The target is a DICT domain-containing protein.

Target sequence: MSSEPALPLSLFNLLRQQFGTDLQPLRCTKATLVHISHTLEDLVLTRQMPAVLFTGFQESSHWREETERYRALTEIAQQVCIFAGGQLPPEGSARELHITLGGDDPLRQEWFLALLSPQFAVLLCGQDRQTGAAEEATRQFDTLWSFRPEVINKVLDLLETVVADYRPERLEQIRAPAGPIPRRTRP

Starting minibinder sequence: SEEEERELVRYLREVRRYIRLMADVILGRDGDESEEERERRIERIREAFRRSLQRVADIESAKASADGPYGKLFERLPREARDESDR

Modelled complex:
Amino acid sequence: MSSEPALPLSLFNLLRQQFGTDLQPLRCTKATLVHISHTLEDLVLTRQMPAVLFTGFQESSHWREETERYRALTEIAQQVCIFAGGQLPPEGSARELHITLGGDDPLRQEWFLALLSPQFAVLLCGQDRQTGAAEEATRQFDTLWSFRPEVINKVLDLLETVVADYRPERLEQIRAPAGPIPRRTRP
Amino acid sequence: SEEEERELVRYLREVRRYIRLMADVILGRDGDESEEERERRIERIREAFRRSLQRVADIESAKASADGPYGKLFERLPREARDESDR
Repeated sequence: MSSEPALPLSLFNLLRQQFGTDLQPLRCTKATLVHISHTLEDLVLTRQMPAVLFTGFQESSHWREETERYRALTEIAQQVCIFAGGQLPPEGSARELHITLGGDDPLRQEWFLALLSPQFAVLLCGQDRQTGAAEEATRQFDTLWSFRPEVINKVLDLLETVVADYRPERLEQIRAPAGPIPRRTRP
Repeated sequence: SEEEERELVRYLREVRRYIRLMADVILGRDGDESEEERERRIERIREAFRRSLQRVADIESAKASADGPYGKLFERLPREARDESDR
């Protein structure tokens, strides 16, 4: 018998519930999503974009495959916030925030990238369909893609509640970024 | 089929190029362009991105319903990443 759970925080499900008809999912493979997310991250690297990044990995082992990339990103971005299941290593600078997700956290079934800069903001949020023991590259995700300010601001609100739950002492860092990057996109 | 695989690679390249183009428009502004002109350009790029991404998703959904993994197809995607490094 399960106890009555606290309200589970799933970015995908909450965004679908609130924005449903205007935020239709697309079914993509992990390989496709990795290539697109790398293209977004590469904008920060190659254009030296002053950005704030919020990114979620299902497991810390997935982030460890990206360690060199994320080290480079933290040298350019104003802030990088990383959410993952499993143990994350110590943060390498004040610009990093690491959130280690608990074992039953629904965010462990998701991955996401929210990139914010002064006039460019994008959300990519995927939910693992758990279709079995397929190869990693061919795993299927339902994905949400948005450039809309109200969607991105909702994601920021939700991620702030996650930071408040796991690392409340770091919440002010999320709300007051180091540079002239807005905490929210205007409608 | 071979045609579907070629289309997937094409549309994925388009999706990636539209992302870069959108950033170029946003970051390359000189101040002479009106906000309205810039927003219209950005919106056209967003629409093109959405259309190309829908094509990718349609092809991948059809292949997921058929037998066999996408493994061989995704071995070809690293060539697009190499295009970025060659620039």

All structures and outcomes are computed rather than measured, and each ranking reflects how favorably a predictive model judges a variant's interface.

The first round introduces A62L+L77I into the starting binder, and the variant ranks worse. Position 62, in the binder's second helix, has no stable contact with the target as either alanine or leucine. Binder L77, in a loop, grazes target H35, and isoleucine gives up that touch. So marginal a contact explains little, and the effects of the two mutations cannot be separated. The starting design remains the parent sequence, the best design so far and the one on which new mutations are made.

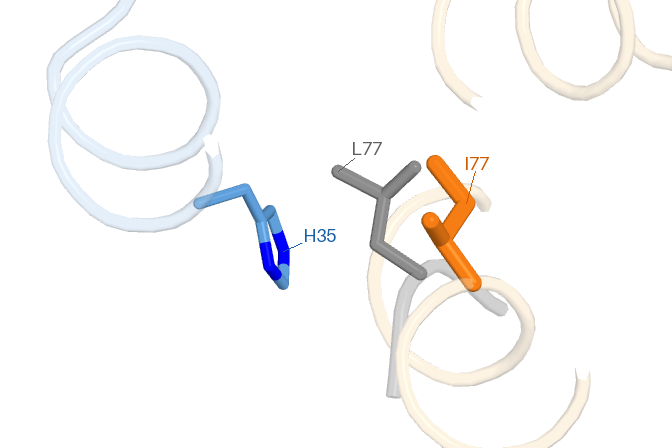
L77I is shown near target H35, with the old side chain in gray, the new one in orange and the target in blue. Throughout, dashed lines are the polar contacts of just the one model drawn; a bond that most other predictions lack is treated as absent in the text.

In round 2, L53R+E60V ranks far worse than the parent sequence. Both positions lie on the face of the binder's second helix that meets the target. L53 rests against target L26 and W145, while E60 lies against target T29 and hydrogen bonds to its backbone, its side chain and target T32. The variant cannot be placed reliably on the target, so its contacts are unknown. Arginine would bring a charge into a hydrophobic patch, and a valine side chain cannot accept hydrogen bonds, so either mutation could account for the loss.

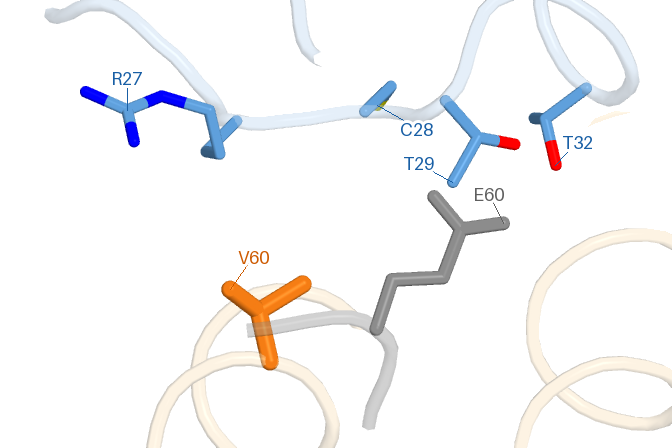
E60V is shown with target R27, C28, T29 and T32, the variant superimposed on the pose of the parent sequence.

Round 3 pairs R16M+E60T and also ranks far worse. In the parent sequence, R16 of the first helix both leans on target T39 and hydrogen bonds to it. Methionine could preserve the packing but hardly the polar interaction. Threonine at binder position 60 can form hydrogen bonds, but it is uncharged and probably too short to bridge target T29 and T32 as glutamate does. No dependable complex is predicted, and the damage cannot be assigned to one mutation.

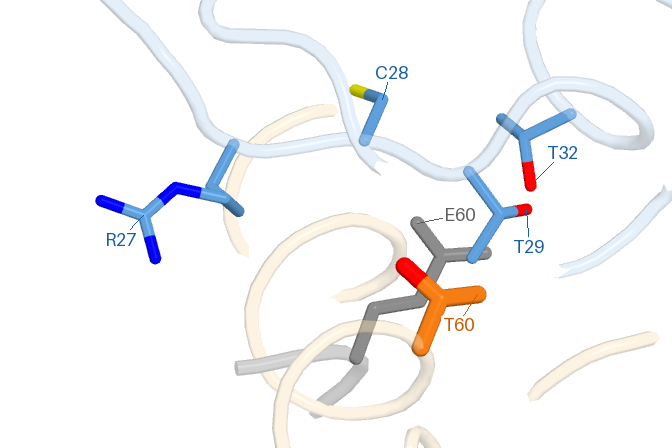
E60T is shown beside target R27, C28, T29 and T32.

With A57R+Y70F, the fourth round yields a far worse ranking. Binder A57, in the second helix, sits against target L26, and binder Y70, in the third, contacts target T29. The variant has no well-defined binding mode. Phenylalanine removes only a hydroxyl group, whereas arginine puts a long, charged chain where a methyl group meets a leucine. This makes A57R the likelier cause on chemical grounds, although the pair does not isolate it.

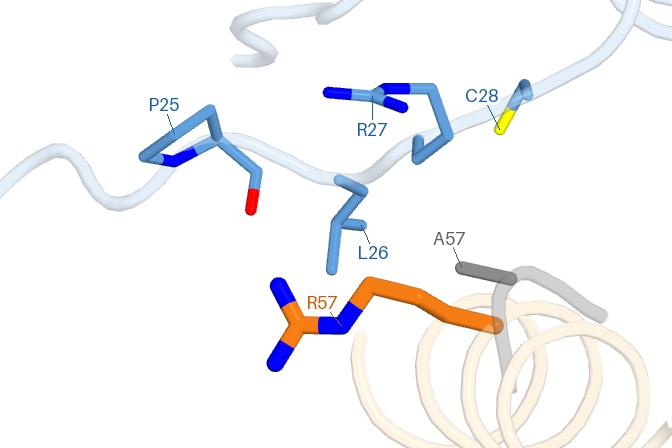
A57R is shown with target P25, L26, R27 and C28, the variant overlaid on the earlier pose.

The round 5 variant, A57L+L77I, ranks far worse as well. Its placement is too uncertain to show what becomes of the contacts with target L26 and H35. Leucine suits a hydrophobic neighbor in principle, so charge cannot be the whole problem at binder position 57. L77I also appeared in round 1 with a milder penalty, and both larger replacements of A57 accompany a severe one. A reasonable inference is that the helix passes too close to the target strand here to admit a bulky side chain.

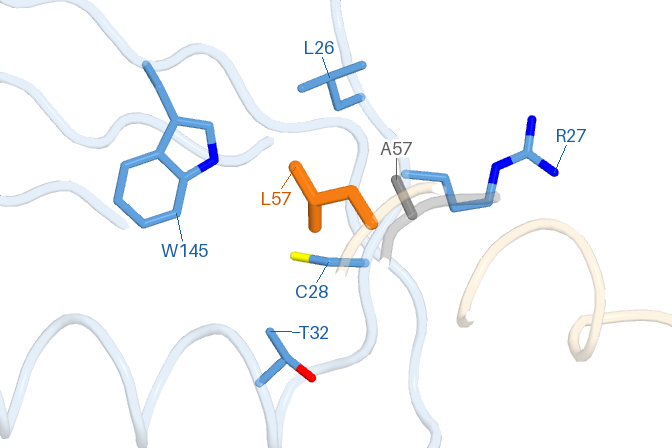
A57L is shown among target L26, R27, C28, T32 and W145.

Round 6 makes the single mutation A23G, which ranks better. Alanine at this position in the binder's first helix packs against target L43, while glycine only brushes target L43, R47 and M49. The gains appear nearby: the backbone of binder R20 forms a hydrogen bond with target R47, and binder I26 reaches target M49. Glycine usually costs a helix some stability, but removing the methyl group may let this one settle more favorably against the target. The A23G variant becomes the parent sequence.

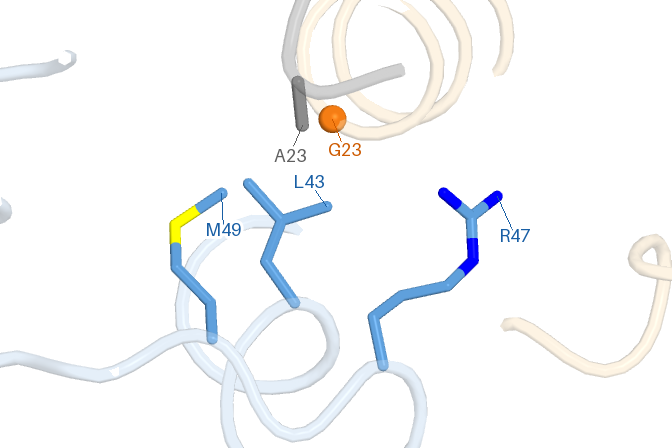
A23G is shown with target L43, R47 and M49.

On this background, L27H ranks worse in round 7. Binder L27, at the end of the first helix, lies against target R47 and M49, and histidine retains only the M49 contact. Binder I26 also loses its packing with M49, and the backbone hydrogen bond to target R47 shifts from binder R20 to G23. Leucine probably fits the methionine and the aliphatic stem of the arginine better than a flat, polar ring does. L27 is retained.

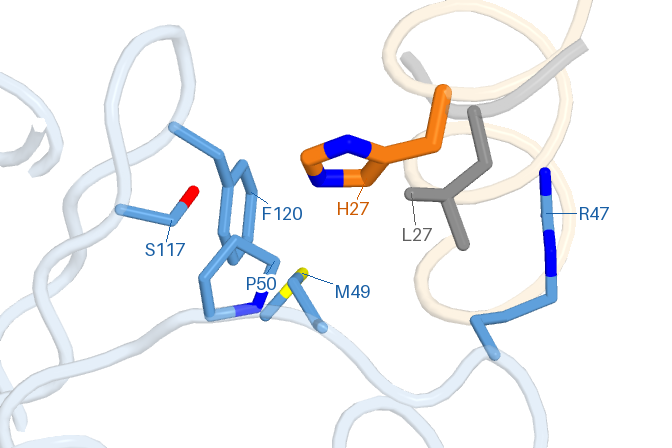
L27H is shown with target R47, M49, P50, S117 and F120.

Round 8 tests A66K, and the ranking is essentially unchanged. Neither alanine nor lysine at this position in the binder's second helix engages the target in any lasting way, which is consistent with an added charge that remains in solvent. The mutation is not carried forward.

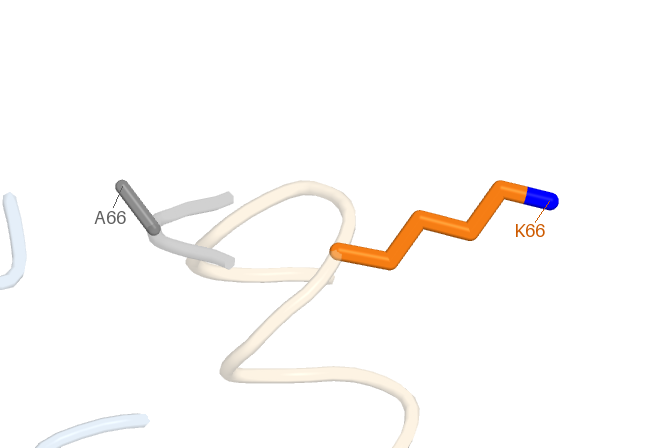
A66K is shown with the old binder overlaid on the new pose and no target residue near enough to draw.

In round 9, R20L+G68D ranks better than the parent sequence. Binder R20, despite its backbone hydrogen bond, holds a positive charge close to that of target R47. Leucine removes this pairing and packs against target T39 and R47. Other contacts develop along the first helix: binder L12 gains packing with target T32 and a backbone hydrogen bond to target H35, and binder R16 forms a salt bridge with target D42. Position 68, in a binder loop, makes no stable contact before or after. Relief of repulsion and added packing at position 20 are thus the plausible explanation, though a contribution from G68D cannot be excluded. Both mutations join A23G in the parent sequence.

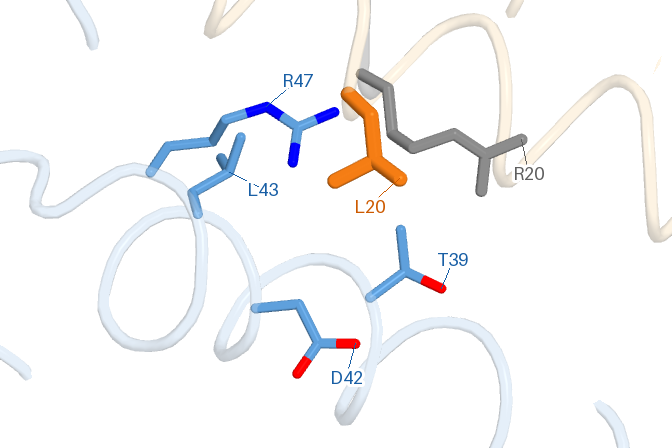
R20L is shown with target T39, D42, L43 and R47.

E60L, made alone in round 10, ranks far worse. Leucine cannot reproduce the glutamate's hydrogen bonds to target T29 and T32, and the prediction no longer settles on a bound arrangement. This round isolates binder position 60, which rounds 2 and 3 did not. Valine, threonine and leucine all lack a carboxylate, and all occur in variants that fall steeply. The pattern suggests that E60 anchors the second helix by accepting hydrogen bonds from the target's backbone and threonine hydroxyls.

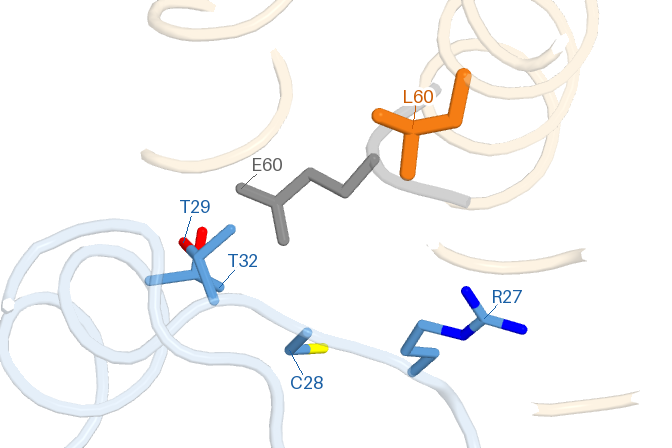
E60L is shown with target R27, C28, T29 and T32, the variant placed on the pose of the parent sequence.

Round 11 brings G28S+D30N, which ranks about level with the parent sequence. Both positions belong to the loop following the binder's first helix, and neither the old nor the new residues hold a contact with the target. The predicted interface appears to need neither the flexibility of this glycine nor the charge of this aspartate. The parent sequence stays as it is.

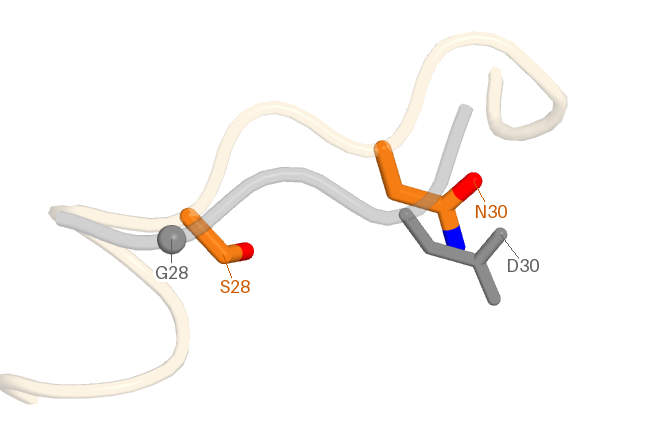
G28S+D30N is shown with no target residue close enough to be drawn.

D30T+K72R likewise leaves the ranking about the same in round 12. The loop position 30 and the third-helix position 72 of the binder both remain without steady target partners. Elsewhere, binder L20 gains packing with target D42, and binder R29 hydrogen bonds to the backbone of target R47. Additional contacts in a model evidently need not improve its ranking, and neither mutation is kept.

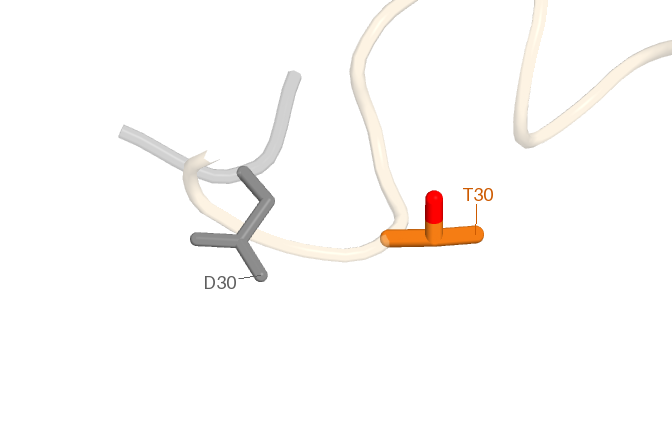
D30T is shown with the old binder superimposed on the new pose and no target residue within drawing range.

The round 13 pair, D24E+A62I, ranks worse. Binder D24, in the first helix, packs against target R47 and forms a salt bridge with it. Glutamate carries the same charge, yet makes only glancing contact with that arginine. Binder I26 also loses target M49, although binder L20 gains target L43, and position 62 still has no stable partner. The extra methylene of glutamate may spoil the geometry of the salt bridge. However, both variants that enlarge A62 rank worse, so an indirect effect of A62I remains possible.

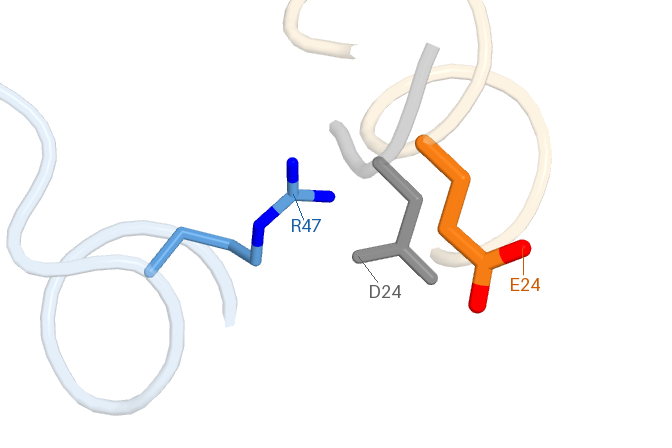
D24E is shown beside target R47.

In round 14, V56K produces a far worse ranking. Binder V56, in the second helix, only just reaches target T32, but the lysine variant has no trustworthy position on the target. The lost contact alone does not explain so large an effect. V56 lies about a helical turn from both L53 and E60, so a long, charged side chain may crowd this part of the interface or disturb the packing between the binder's own helices.

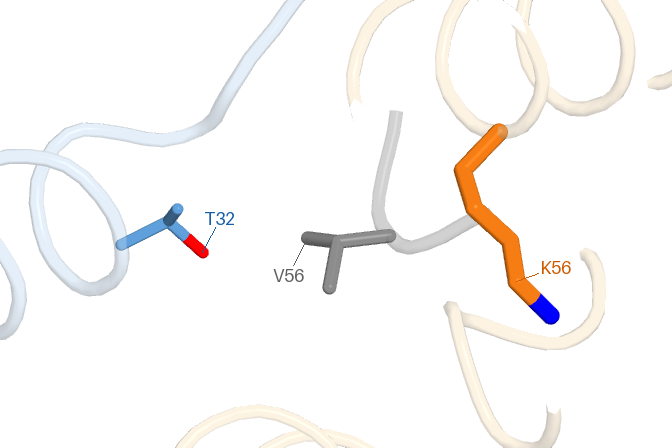
V56K is shown with target T32, the variant overlaid on the earlier pose.

Round 15 shortens a side chain with L20A, and the result ranks worse. The leucine's packing against target T39 and R47 gives way to a backbone hydrogen bond with R47. Binder L12 loses the contacts with target T32 and H35 that it gained in round 9, and binder R16 loses its hydrogen bond to target T39. Since alanine is as uncharged as leucine, avoiding repulsion is unlikely to be all that L20 offers. Its nonpolar bulk probably helps to seat the first helix, and it stays in the parent sequence.

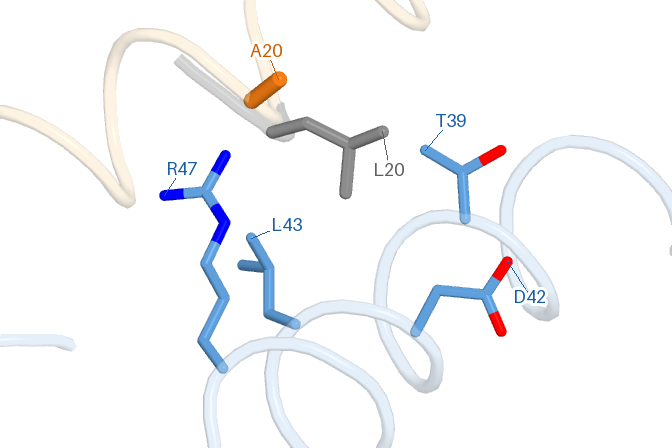
L20A is shown with target T39, D42, L43 and R47.

With R13A+K72R in round 16, the ranking shows no appreciable change. Binder positions 13 and 72 lack persistent target contacts in either form. Although R13 directly follows the interface residue L12, adjacent side chains in a helix point in different directions, which may explain why it can be trimmed without evident cost. These mutations are not adopted.

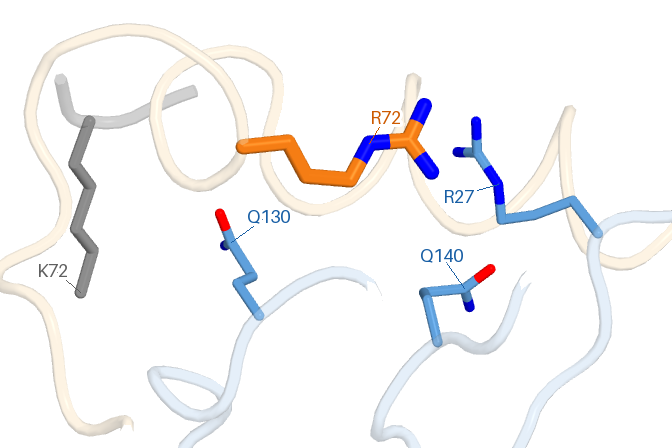
K72R is shown with target R27, Q130 and Q140, the old binder laid over the new pose.

The best design overall is the one obtained in round 9, carrying A23G+R20L+G68D. It ranks far better than the starting design, and its interface is predicted with confidence.

Final sequence: SEEEERELVRYLREVRRYILLMGDVILGRDGDESEEERERRIERIREAFRRSLQRVADIESAKASADDPYGKLFERLPREARDESDR

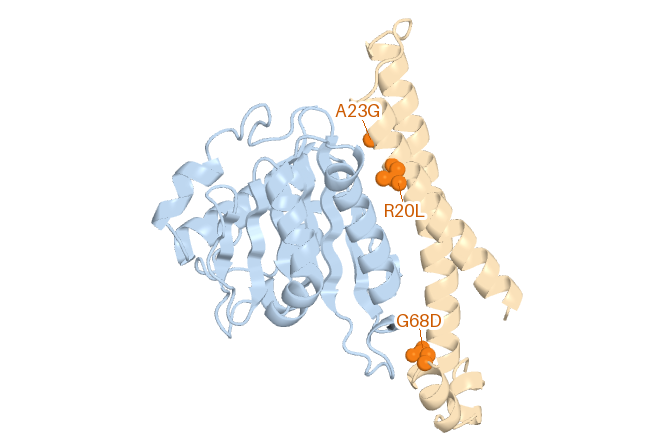
The whole final complex is shown with the target in pale blue, the binder in pale orange and the side chains that differ from the start as orange spheres.

The predictions favor a binder that meets this target with two helices, combining hydrophobic packing with well-placed charges. On the first helix, binder L12, V15 and I19 cover the target's helical surface from T32 to L43, while M22, I26 and L27 extend the contact over target F147, F120, Q119, M49 and R47. Binder R16 and D24 supply opposite charges to target D42 and R47. Position 20 does best with a nonpolar side chain of leucine's size, position 23 with glycine, and position 27 with leucine rather than histidine.

On the second helix, the favored design sets F49 and L53 against the hydrophobic patch of target L26, W145 and F147, with binder R46 also lying on F147 and binder R38 hydrogen bonding to target Q119. It keeps valine at 56, a small residue at 57, and glutamate at 60 to engage target T29 and T32. Single mutations argue most strongly against leucine at 60 and lysine at 56. Paired mutations suggest, less directly, avoiding bulk at 57 or 62, positive charge at 20 or 53, and a longer acid at 24. The substitutions tried at binder positions 13, 28, 30, 66 and 72 leave predicted binding much as it was.